The target was a RiboL-PSP-HEPN domain-containing protein from Gammaproteobacteria, possibly a single domain of it.

Target sequence: MVQTATAATAAPENPTAIFDTAISDAERLLELFDKLSKPDQQANEVLKRAALVMTLTAWETFIESWLRAQVCQKLAALKGSFAGDYIQKKFTDAINRLHNPDATKVRQLSLEFLQFDVTDQWQWNNFDKQMVCTQLNKYQALRGEVVHQGRSSHDPKNPHLVKRDELDKAIRFFRELVKVTVG

The starting design was a 72-residue minibinder with two helices.

Starting sequence: QDEESEAALEAIAEFFEIIFELEEEIDDIEDEGGDDSDEEAKEMKKELKGFFRYVVQEAEEYVERQEEKKKQ

Predicted complex (target, then binder):
């Protein structure tokens, strides 16, 4: 007899829980890096780049999932209608085109499909909206630089594209960004 | 042993290099644009996320083994 209580993952993961899991993986990778000898740290700079990419991937997964949840909620009353189906199709097309979500892309989607600018919520101690948007865009640009460093990730001529302490700052930044996005 | 630990760490790092090569390819596909390219990029991202998580799990196991050695 199958019991309803046997559903092992019954609670659906929310966007914040997905983000928290992914960011914890990045933190564990950095803990490994920190325990390495200095020669091993120099030989494995790629782990810092990986942590940055993991952090940005966590943000991208979060904001895509959050936008999908918010739009789904907005369209609930229109489910099955022609208008609701049309808007859902337009949103699906727009979210499928979303990559490397920076402040402009998020603002445009929230305005178009949610009728408010979610980036107006982006502020916390020592960071106003403009500072948050600027910093997010800088992290997206840095992600591009890190990914295009090539197959030879450890280049003795350019060994420190990503500084270790900047990774702690990046992780804290995205934790705060996710927090204020959810509200 | 130190040699076994170095080989494991090197393998983990090489897996991340492969991940970055795939990320670079996805960027190129997304830059082309269009419905077919966007769909292909999304499918590749889905597969890449699975590989990413696998490599993180290997790194976590490496850390656990190093911590077990310290307790001995």
């Amino acid at each position: 007899m199958v019991q309803t209580a046997t559903a092992a993952t019954a609670a659906p993961e929310n966007p914040t829980a997905i983000f928290d899991t992914a960011i914890s993986d990045a933190e564990r990778l950095l803990e490994l890096f920190d325990k390495l000898s200095k020669p091993d740290q120099q030989a494995n700079e790629v782990l810092k780049r990986a942590a940055l990419v993991m952090t940005l991937t966590a943000w991208e997964t979060f904001i895509e999932s959050w936008l999908r949840a918010q739009v789904c909620q907005k369209l609930a009353a229109l489910k099955g209608s022609f208008a609701g189906d049309y808007i859902q199709k337009k949103f699906t097309d727009a979210i499928n085109r979303l990559h490397n979500p920076d402040a402009t892309k998020v603002r445009q989607l929230s305005l178009e499909f949610l009728q408010f600018d979610v980036t107006d919520q982006w502020q916390w101690n020592n960071f106003d909206k403009q500072m948050v948007c600027t910093q997010l865009n800088k992290y997206q640009a840095l992600r591009g630089e890190v990914v295009h460093q090539g197959r030879s990730s450890h280049d003795p001529k350019n060994p420190h594209l990503v500084k270790r302490d900047e990774l702690d700052k990046a992780i804290r930044f995205f934790r705060e960004l996710v927090k204020v996005t959810v509200g | 042993q130190d040699e076994e630990s170095e080989a494991a760490l090197e393998a983990i790092a090489e897996f991340f290099e492969i991940i970055f090569e795939l990320e670079e390819e996805i960027d190129d596909i997304e830059d082309e644009g269009g419905d077919d390219s966007d769909e292909e990029a999304k499918e590749m991202k889905k597969e890449l996320k699975g590989f990413f998580r696998y490599v993180v799990q290997e790194a976590e196991e490496y850390v656990e083994r190093q911590e077990e050695k310290k307790k001995q």

The mostly helical target site had a hydrophobic patch (Leu29, Leu32, Leu47, Ala50, Val53, Met54) and charged residues including Glu60, Glu64 and Arg143. All structures and binding outcomes here came from computational prediction, not measurement.

## Variant 1

Glutamine in place of Leu9 (helix 1) and proline in place of Ala59 (helix 2) were predicted to be strongly deleterious. No reliable pose emerged. Leu9 had rested against target Leu36 and Asn44, and Ala59 had grazed Leu29 and Leu32. Lost hydrophobic contact or a proline-distorted helix could have been responsible.

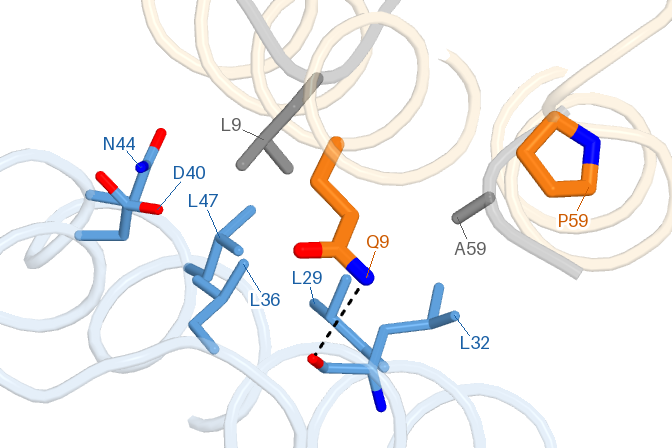
Gln9 and Pro59 with target Leu29, Leu32, Leu36 and Asn44; old side chains are gray, new ones orange and target residues blue. The close-ups each come from a single predicted structure, whose polar contacts are dashed; only those that persist from model to model count as bonds in the text.

## Variant 2

Lysines in place of Phe16 and Glu17, with leucines in place of Lys42 and Glu60, were predicted to impair binding severely. The complex could not be modelled confidently. Phe16 had covered target Leu29, Leu47 and Ala50, a poor setting for a charge. The other three had formed salt bridges with target Arg49, Glu64 and Arg28, respectively.

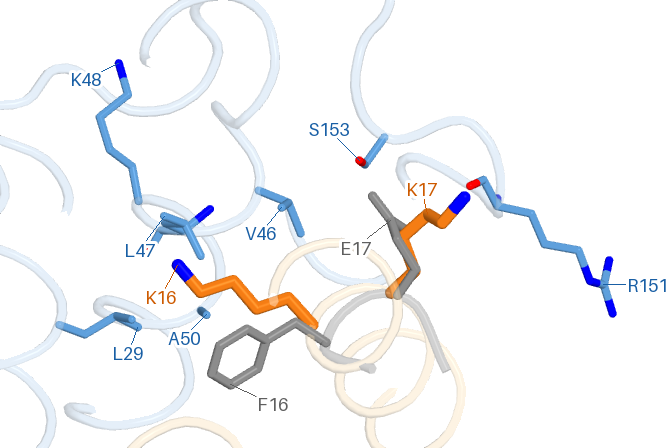
Lys16 and Lys17 with target Leu29, Val46 and Leu47, overlaid on the earlier pose.

## Variant 3

Glutamate in place of Ala59 and phenylalanine in place of Val63 were predicted to be highly deleterious, leaving no dependable pose. Both helix 2 positions had faced target Leu32, where added charge or bulk may have fitted badly.

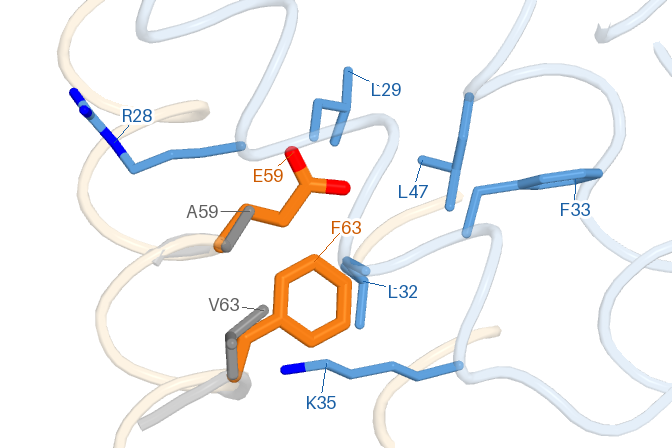
Glu59 and Phe63 with target Leu29 and Leu32, overlaid on the earlier pose.

## Variant 4

With tryptophan in place of Glu23 and methionine in place of Glu60, binding was predicted to be impaired. Trp23 touched target Val53, and Met60 touched Arg28 and Leu29. This packing apparently did not offset what the glutamates had offered, including salt bridges to target Arg143 and Arg28.

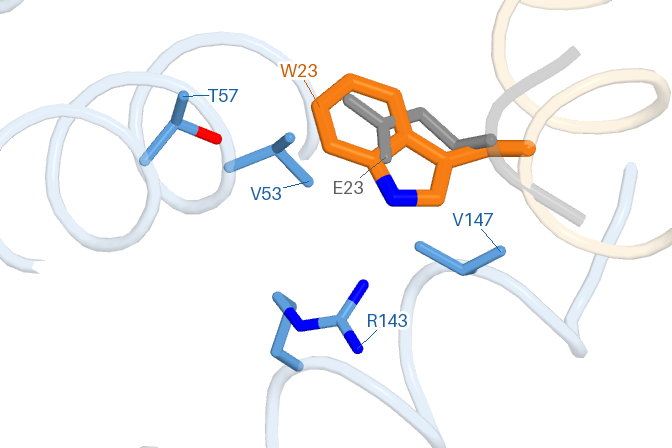
Trp23 with target Val53, Arg143 and Val147.

## Variant 5

Methionine in place of Ala41 and arginine in place of Lys49, both on helix 2, were predicted to be beneficial. Met41 reached target Arg97 and His99, where alanine had made no steady contact. Lys49 had only brushed target Thr61, whereas arginine's broad, positive tip paired with target Glu60 and Glu64. Either change could have supplied the gain, and this design became the baseline.

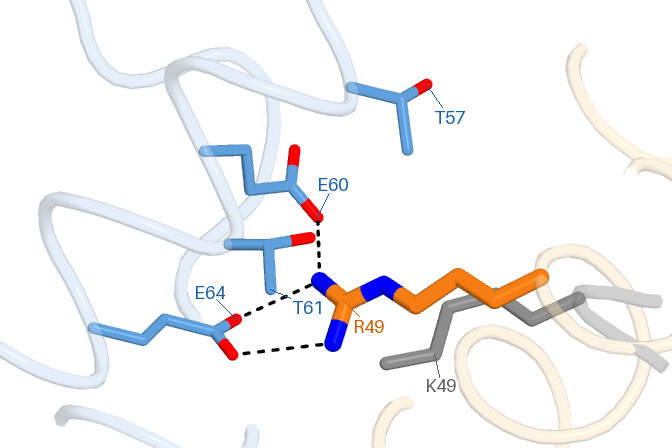
Arg49 with target Thr57, Glu60, Thr61 and Glu64.

## Variant 6

Isoleucine in place of Ala13 and aspartate in place of Glu24 were predicted to impair binding. Ile13 pressed against target Asn44, Val46 and Leu47, while nearby Leu9 and Glu17 lost contacts, suggesting crowding along helix 1. The shorter Asp24 kept its hydrogen bond to target His148 but no longer reached Val147 or Arg151.

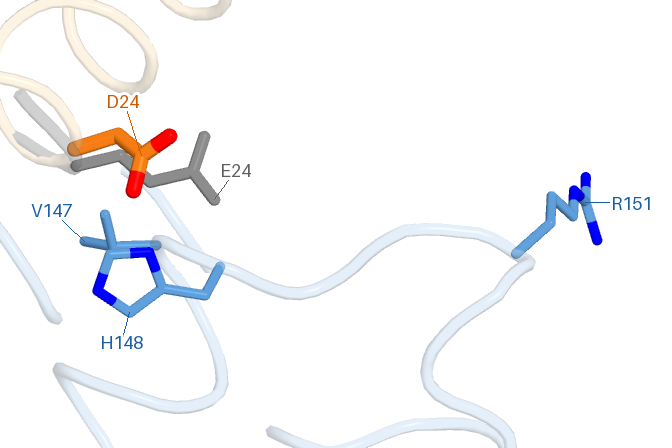
Asp24 with target Val147, His148 and Arg151.

## Variant 7

Leucine in place of Phe20, histidine in place of Arg53, leucine in place of Tyr62 and lysine in place of Val63 were together predicted to improve binding. Leu20 kept target Arg49 and Val53 from phenylalanine's wider footprint, and Leu62 stayed on target Leu32. His53 traded a salt bridge to target Asp25 for a hydrogen bond, probably relieving repulsion from Arg28. Lys63 retained contact with target Leu32 and added a salt bridge to Glu31. All four were carried into the new baseline.

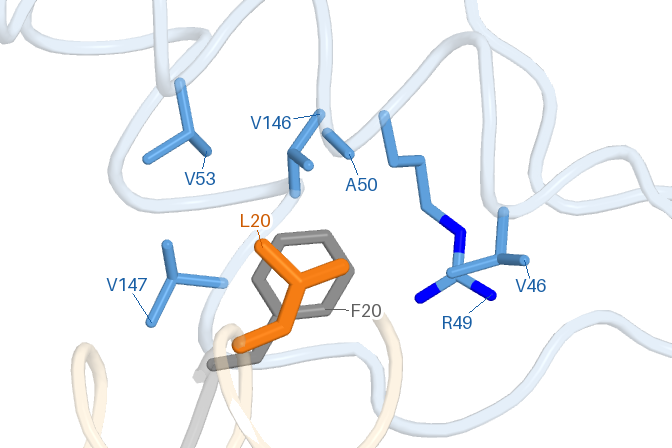
Leu20 with target Val46, Arg49, Ala50 and Val53.

## Variant 8

This variant had proline in place of Glu14, methionine in place of Glu30, isoleucine in place of Phe52 and arginine in place of Leu62, and was predicted to be deleterious. The glutamates' salt bridges to target Arg151 and Lys105 disappeared. Hydrophobic coverage also shrank: Ile52 kept target Met54 but lost Ala50 and Val53, and Arg62 left Leu32.

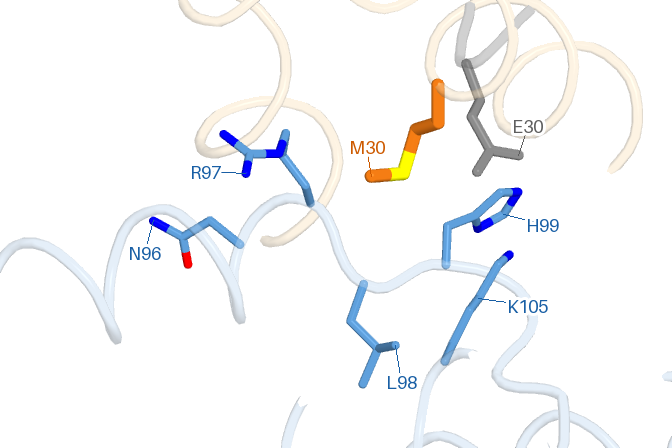
Met30 with target His99 and Lys105.

## Variant 9

Tyrosine in place of Phe16 and glycine in place of Asp27 were predicted to impair binding greatly. No credible pose was found. Tyrosine may have pushed a hydroxyl into the hydrophobic patch. Glycine, which tends to loosen helices, removed aspartate's hydrogen bonds to target His99 and His148 and its salt bridge to Arg143.

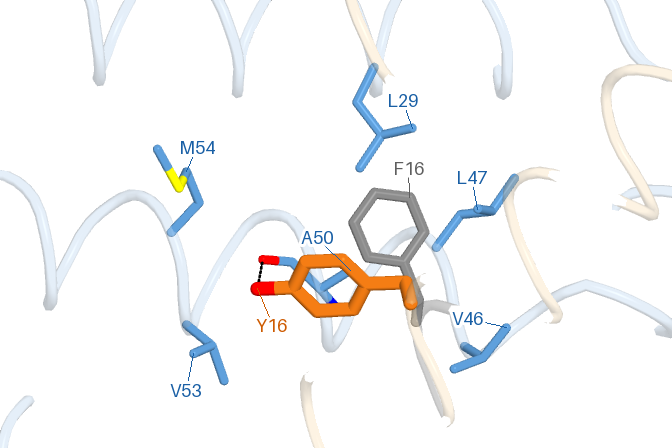
Tyr16 with target Leu29, Leu47 and Ala50.

## Variant 10

Threonine in place of Ala13, arginine in place of Glu17, tyrosine in place of Asp38 and glutamine in place of Arg49 were predicted to be very deleterious. Arg17 put a positive charge beside target Arg49, formerly a salt-bridge partner, which plausibly hurt. Gln49 still hydrogen-bonded to target Thr61 but lost both glutamate partners. Thr13 gained a hydrogen bond to target Asn44, and Tyr38 stayed against Arg97.

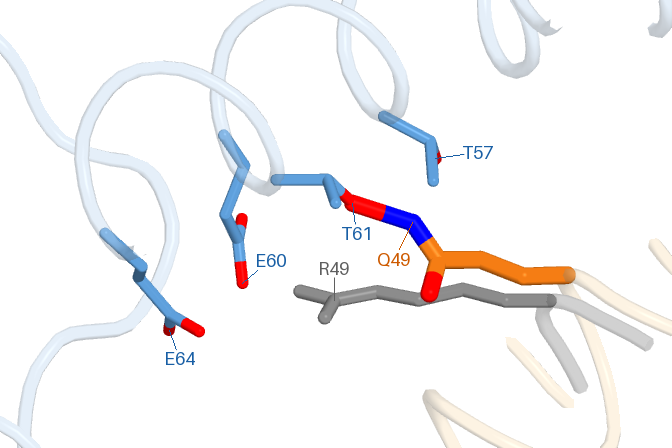
Gln49 with target Thr57, Glu60, Thr61 and Glu64.

## Variant 11

Arginine in place of Glu6, valine in place of Leu9, lysine in place of Ile26 and tryptophan in place of Glu60 were predicted to impair binding sharply. Arg6 turned a like-charge encounter with target Asp40 into a salt bridge, and Trp60 packed against Arg28, Glu31 and Leu32. However, the smaller Val9 held only target Leu36, and Lys26 gave up His99 and sat near the similarly charged Arg143.

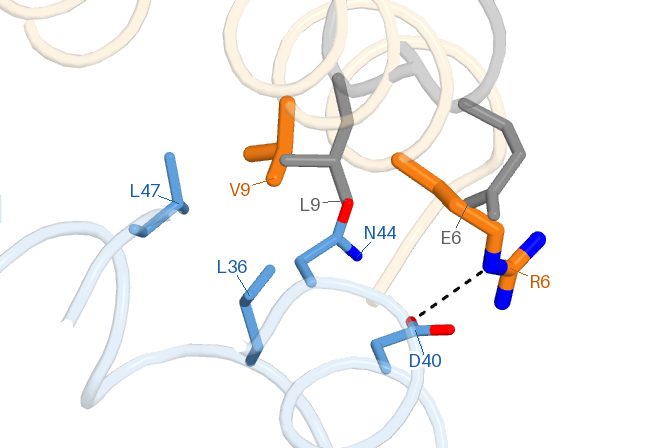
Arg6 and Val9 with target Leu36, Asp40 and Asn44.

## Variant 12

Lysine in place of Leu9, arginine in place of Ala13, phenylalanine in place of Leu20 and valine in place of Glu30 were predicted to be severely deleterious. The pose was too uncertain to interpret. Positions 9 and 13 had faced target Leu36 and Leu47, unpromising partners for charges, and valine could not replace Glu30's salt bridge to Lys105. Phe20 had been accommodated in earlier baselines.

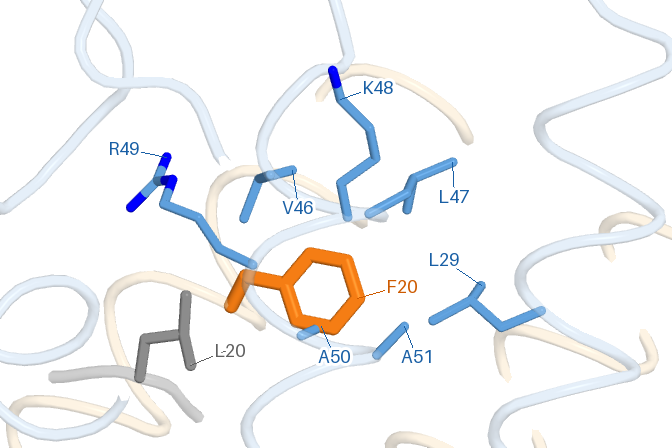
Phe20 with target Val46, Arg49 and Ala50, overlaid on the earlier pose.

## Variant 13

Isoleucine in place of Leu20, valine in place of Arg49, phenylalanine in place of Gln57 and proline in place of Ala59 were predicted to impair binding substantially. Ile20 moved from target Arg49 and Val53 to Val147, and Val49 exchanged its salt bridges for contact with Met54. Phe57 gained packing around target Arg28, but Pro59 lost its light contacts and may have bent helix 2.

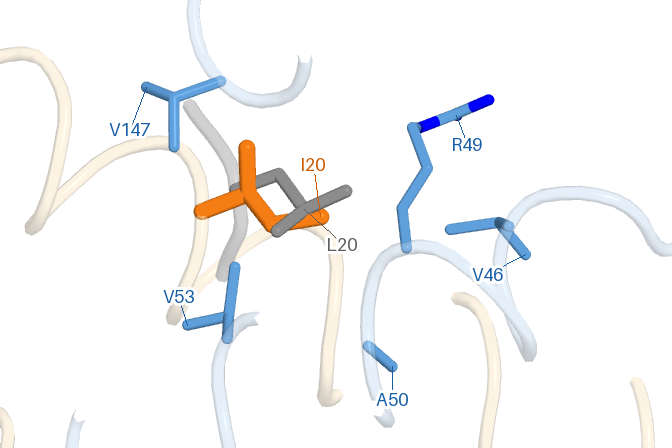
Ile20 with target Arg49, Val53 and Val147.

## Variant 14

Glycine in place of Asp38 and alanine in place of Val56 were predicted to be neutral. Gly38 only grazed target Asn96 and Arg97, while Ala56 preserved valine's contact with Asp25. Neither original helix 2 side chain seemed essential, and the baseline stayed.

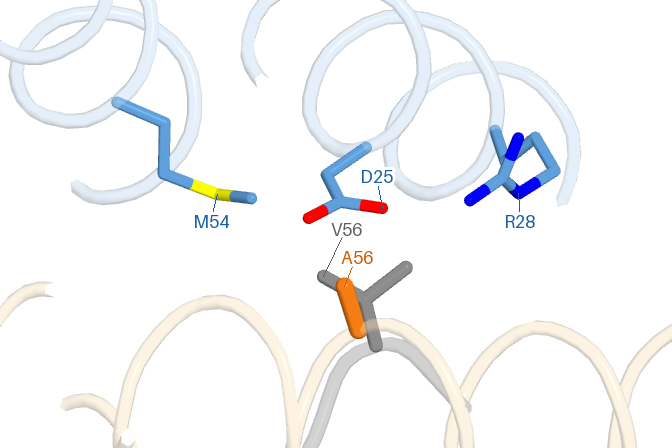
Ala56 with target Asp25, Arg28 and Met54.

## Variant 15

Valine in place of Ile12, with alanine in place of Val56, was predicted to be strongly deleterious. Ala56 still met target Asp25. Val12 sat closer to target Leu47 than isoleucine had, while Phe16 slid from Leu29 and Leu47 toward Val46, Arg49 and Val53. Since Ala56 had just been tolerated, Ile12 may have helped seat helix 1.

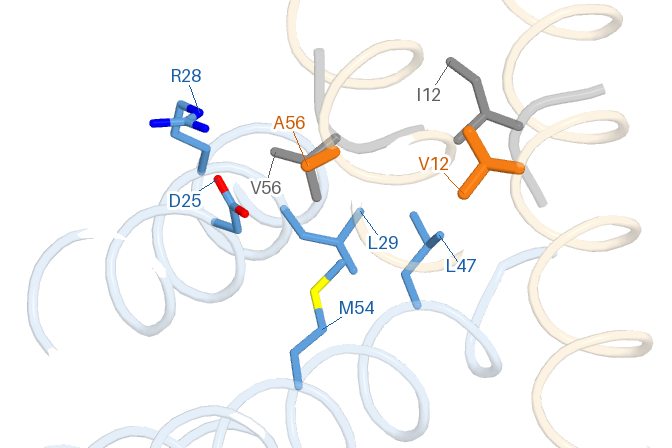
Val12 and Ala56 with target Asp25, Leu29 and Leu47.

## Variant 16

Glutamine in place of Glu23, again with alanine in place of Val56, was predicted to leave binding essentially unchanged. Gln23 kept target Val147 but lost Val53 and the salt bridge to Arg143, suggesting that this charge was dispensable. Ala56 remained on target Asp25. Neither change was kept.

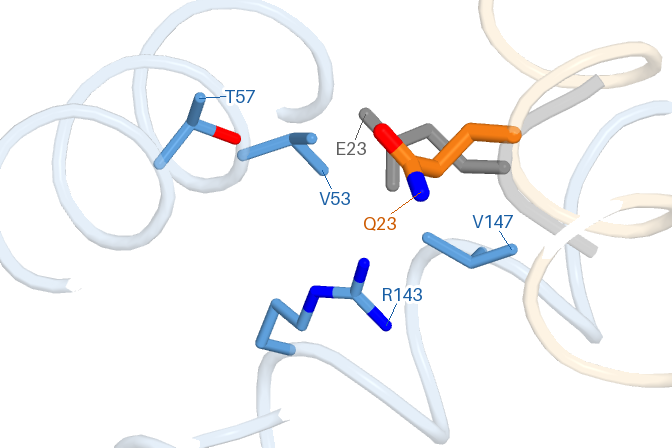
Gln23 with target Val53, Arg143 and Val147.

## Variant 17

Valine in place of Glu24 and alanine in place of Val56 were predicted to be neutral. Val24 lost the hydrogen bond to target His148 but still lay against Val147 and His148, so packing probably mattered more there. Ala56 again touched target Asp25, and the baseline stood.

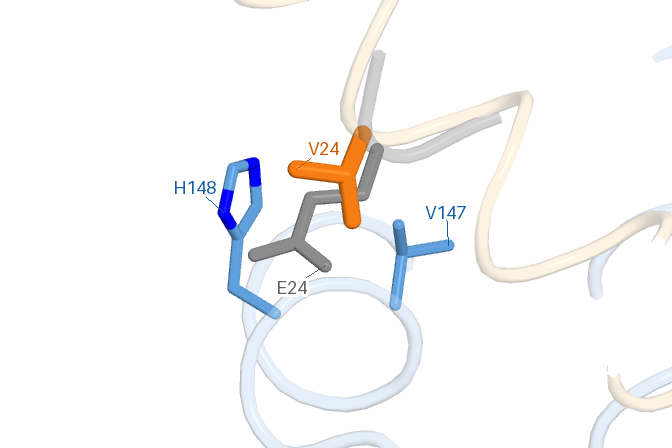
Val24 with target Val147 and His148.

## Variant 18

With tyrosine in place of Glu14, valine in place of Ile26, alanine in place of Arg49 and valine in place of Lys63, the predicted effect was neutral. Salt bridges to target Arg151, Glu60, Glu64 and Glu31 were lost, as was Ile26's contact with His99, though Val63 held Leu32. The contacts did not explain this tolerance, which argued against any of those bridges being essential.

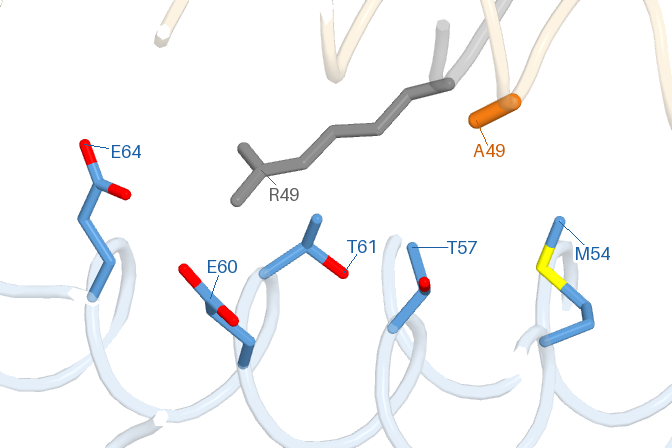
Ala49 with target Met54, Thr57, Glu60 and Glu64.

## The final design

Variant 7 was the best overall, with a confidently modelled interface and far better predicted binding than the start. It carried Leu20, Met41, Arg49, His53, Leu62 and Lys63.

Final sequence: QDEESEAALEAIAEFFEIILELEEEIDDIEDEGGDDSDEEMKEMKKELRGFFHYVVQEAEELKERQEEKKKQ

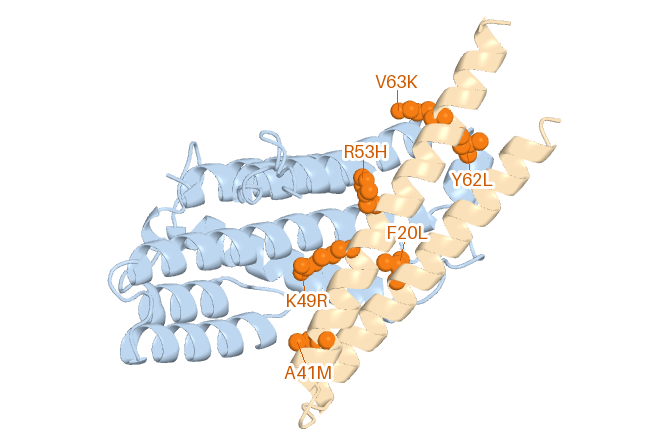
The final complex, with the target pale blue, the binder pale orange and changed side chains as orange spheres.

## What the predictions favored

Because changes came in groups, individual preferences remained inferences. The predictions favored hydrophobic binder residues along the target's nonpolar patch: Leu9, Ile12, Phe16 and Leu20 on helix 1, and Phe52 and Leu62 on helix 2, with small alanines at 13 and 59. Around these, they favored acidic Glu17 and Asp27 facing target Arg49 and Arg143, Met41 against target Arg97 and His99, and His53 at target Asp25. Binder Arg49 and Lys63 suited the target's glutamates but appeared replaceable, and positions 23, 24, 38 and 56 had some latitude.

The predictions disfavored variants with polar or charged groups in the hydrophobic patch, smaller side chains at binder positions 9, 12 or 52, larger ones at 13 or 59, prolines within the helices, or positive charges facing target Arg49 or Arg143.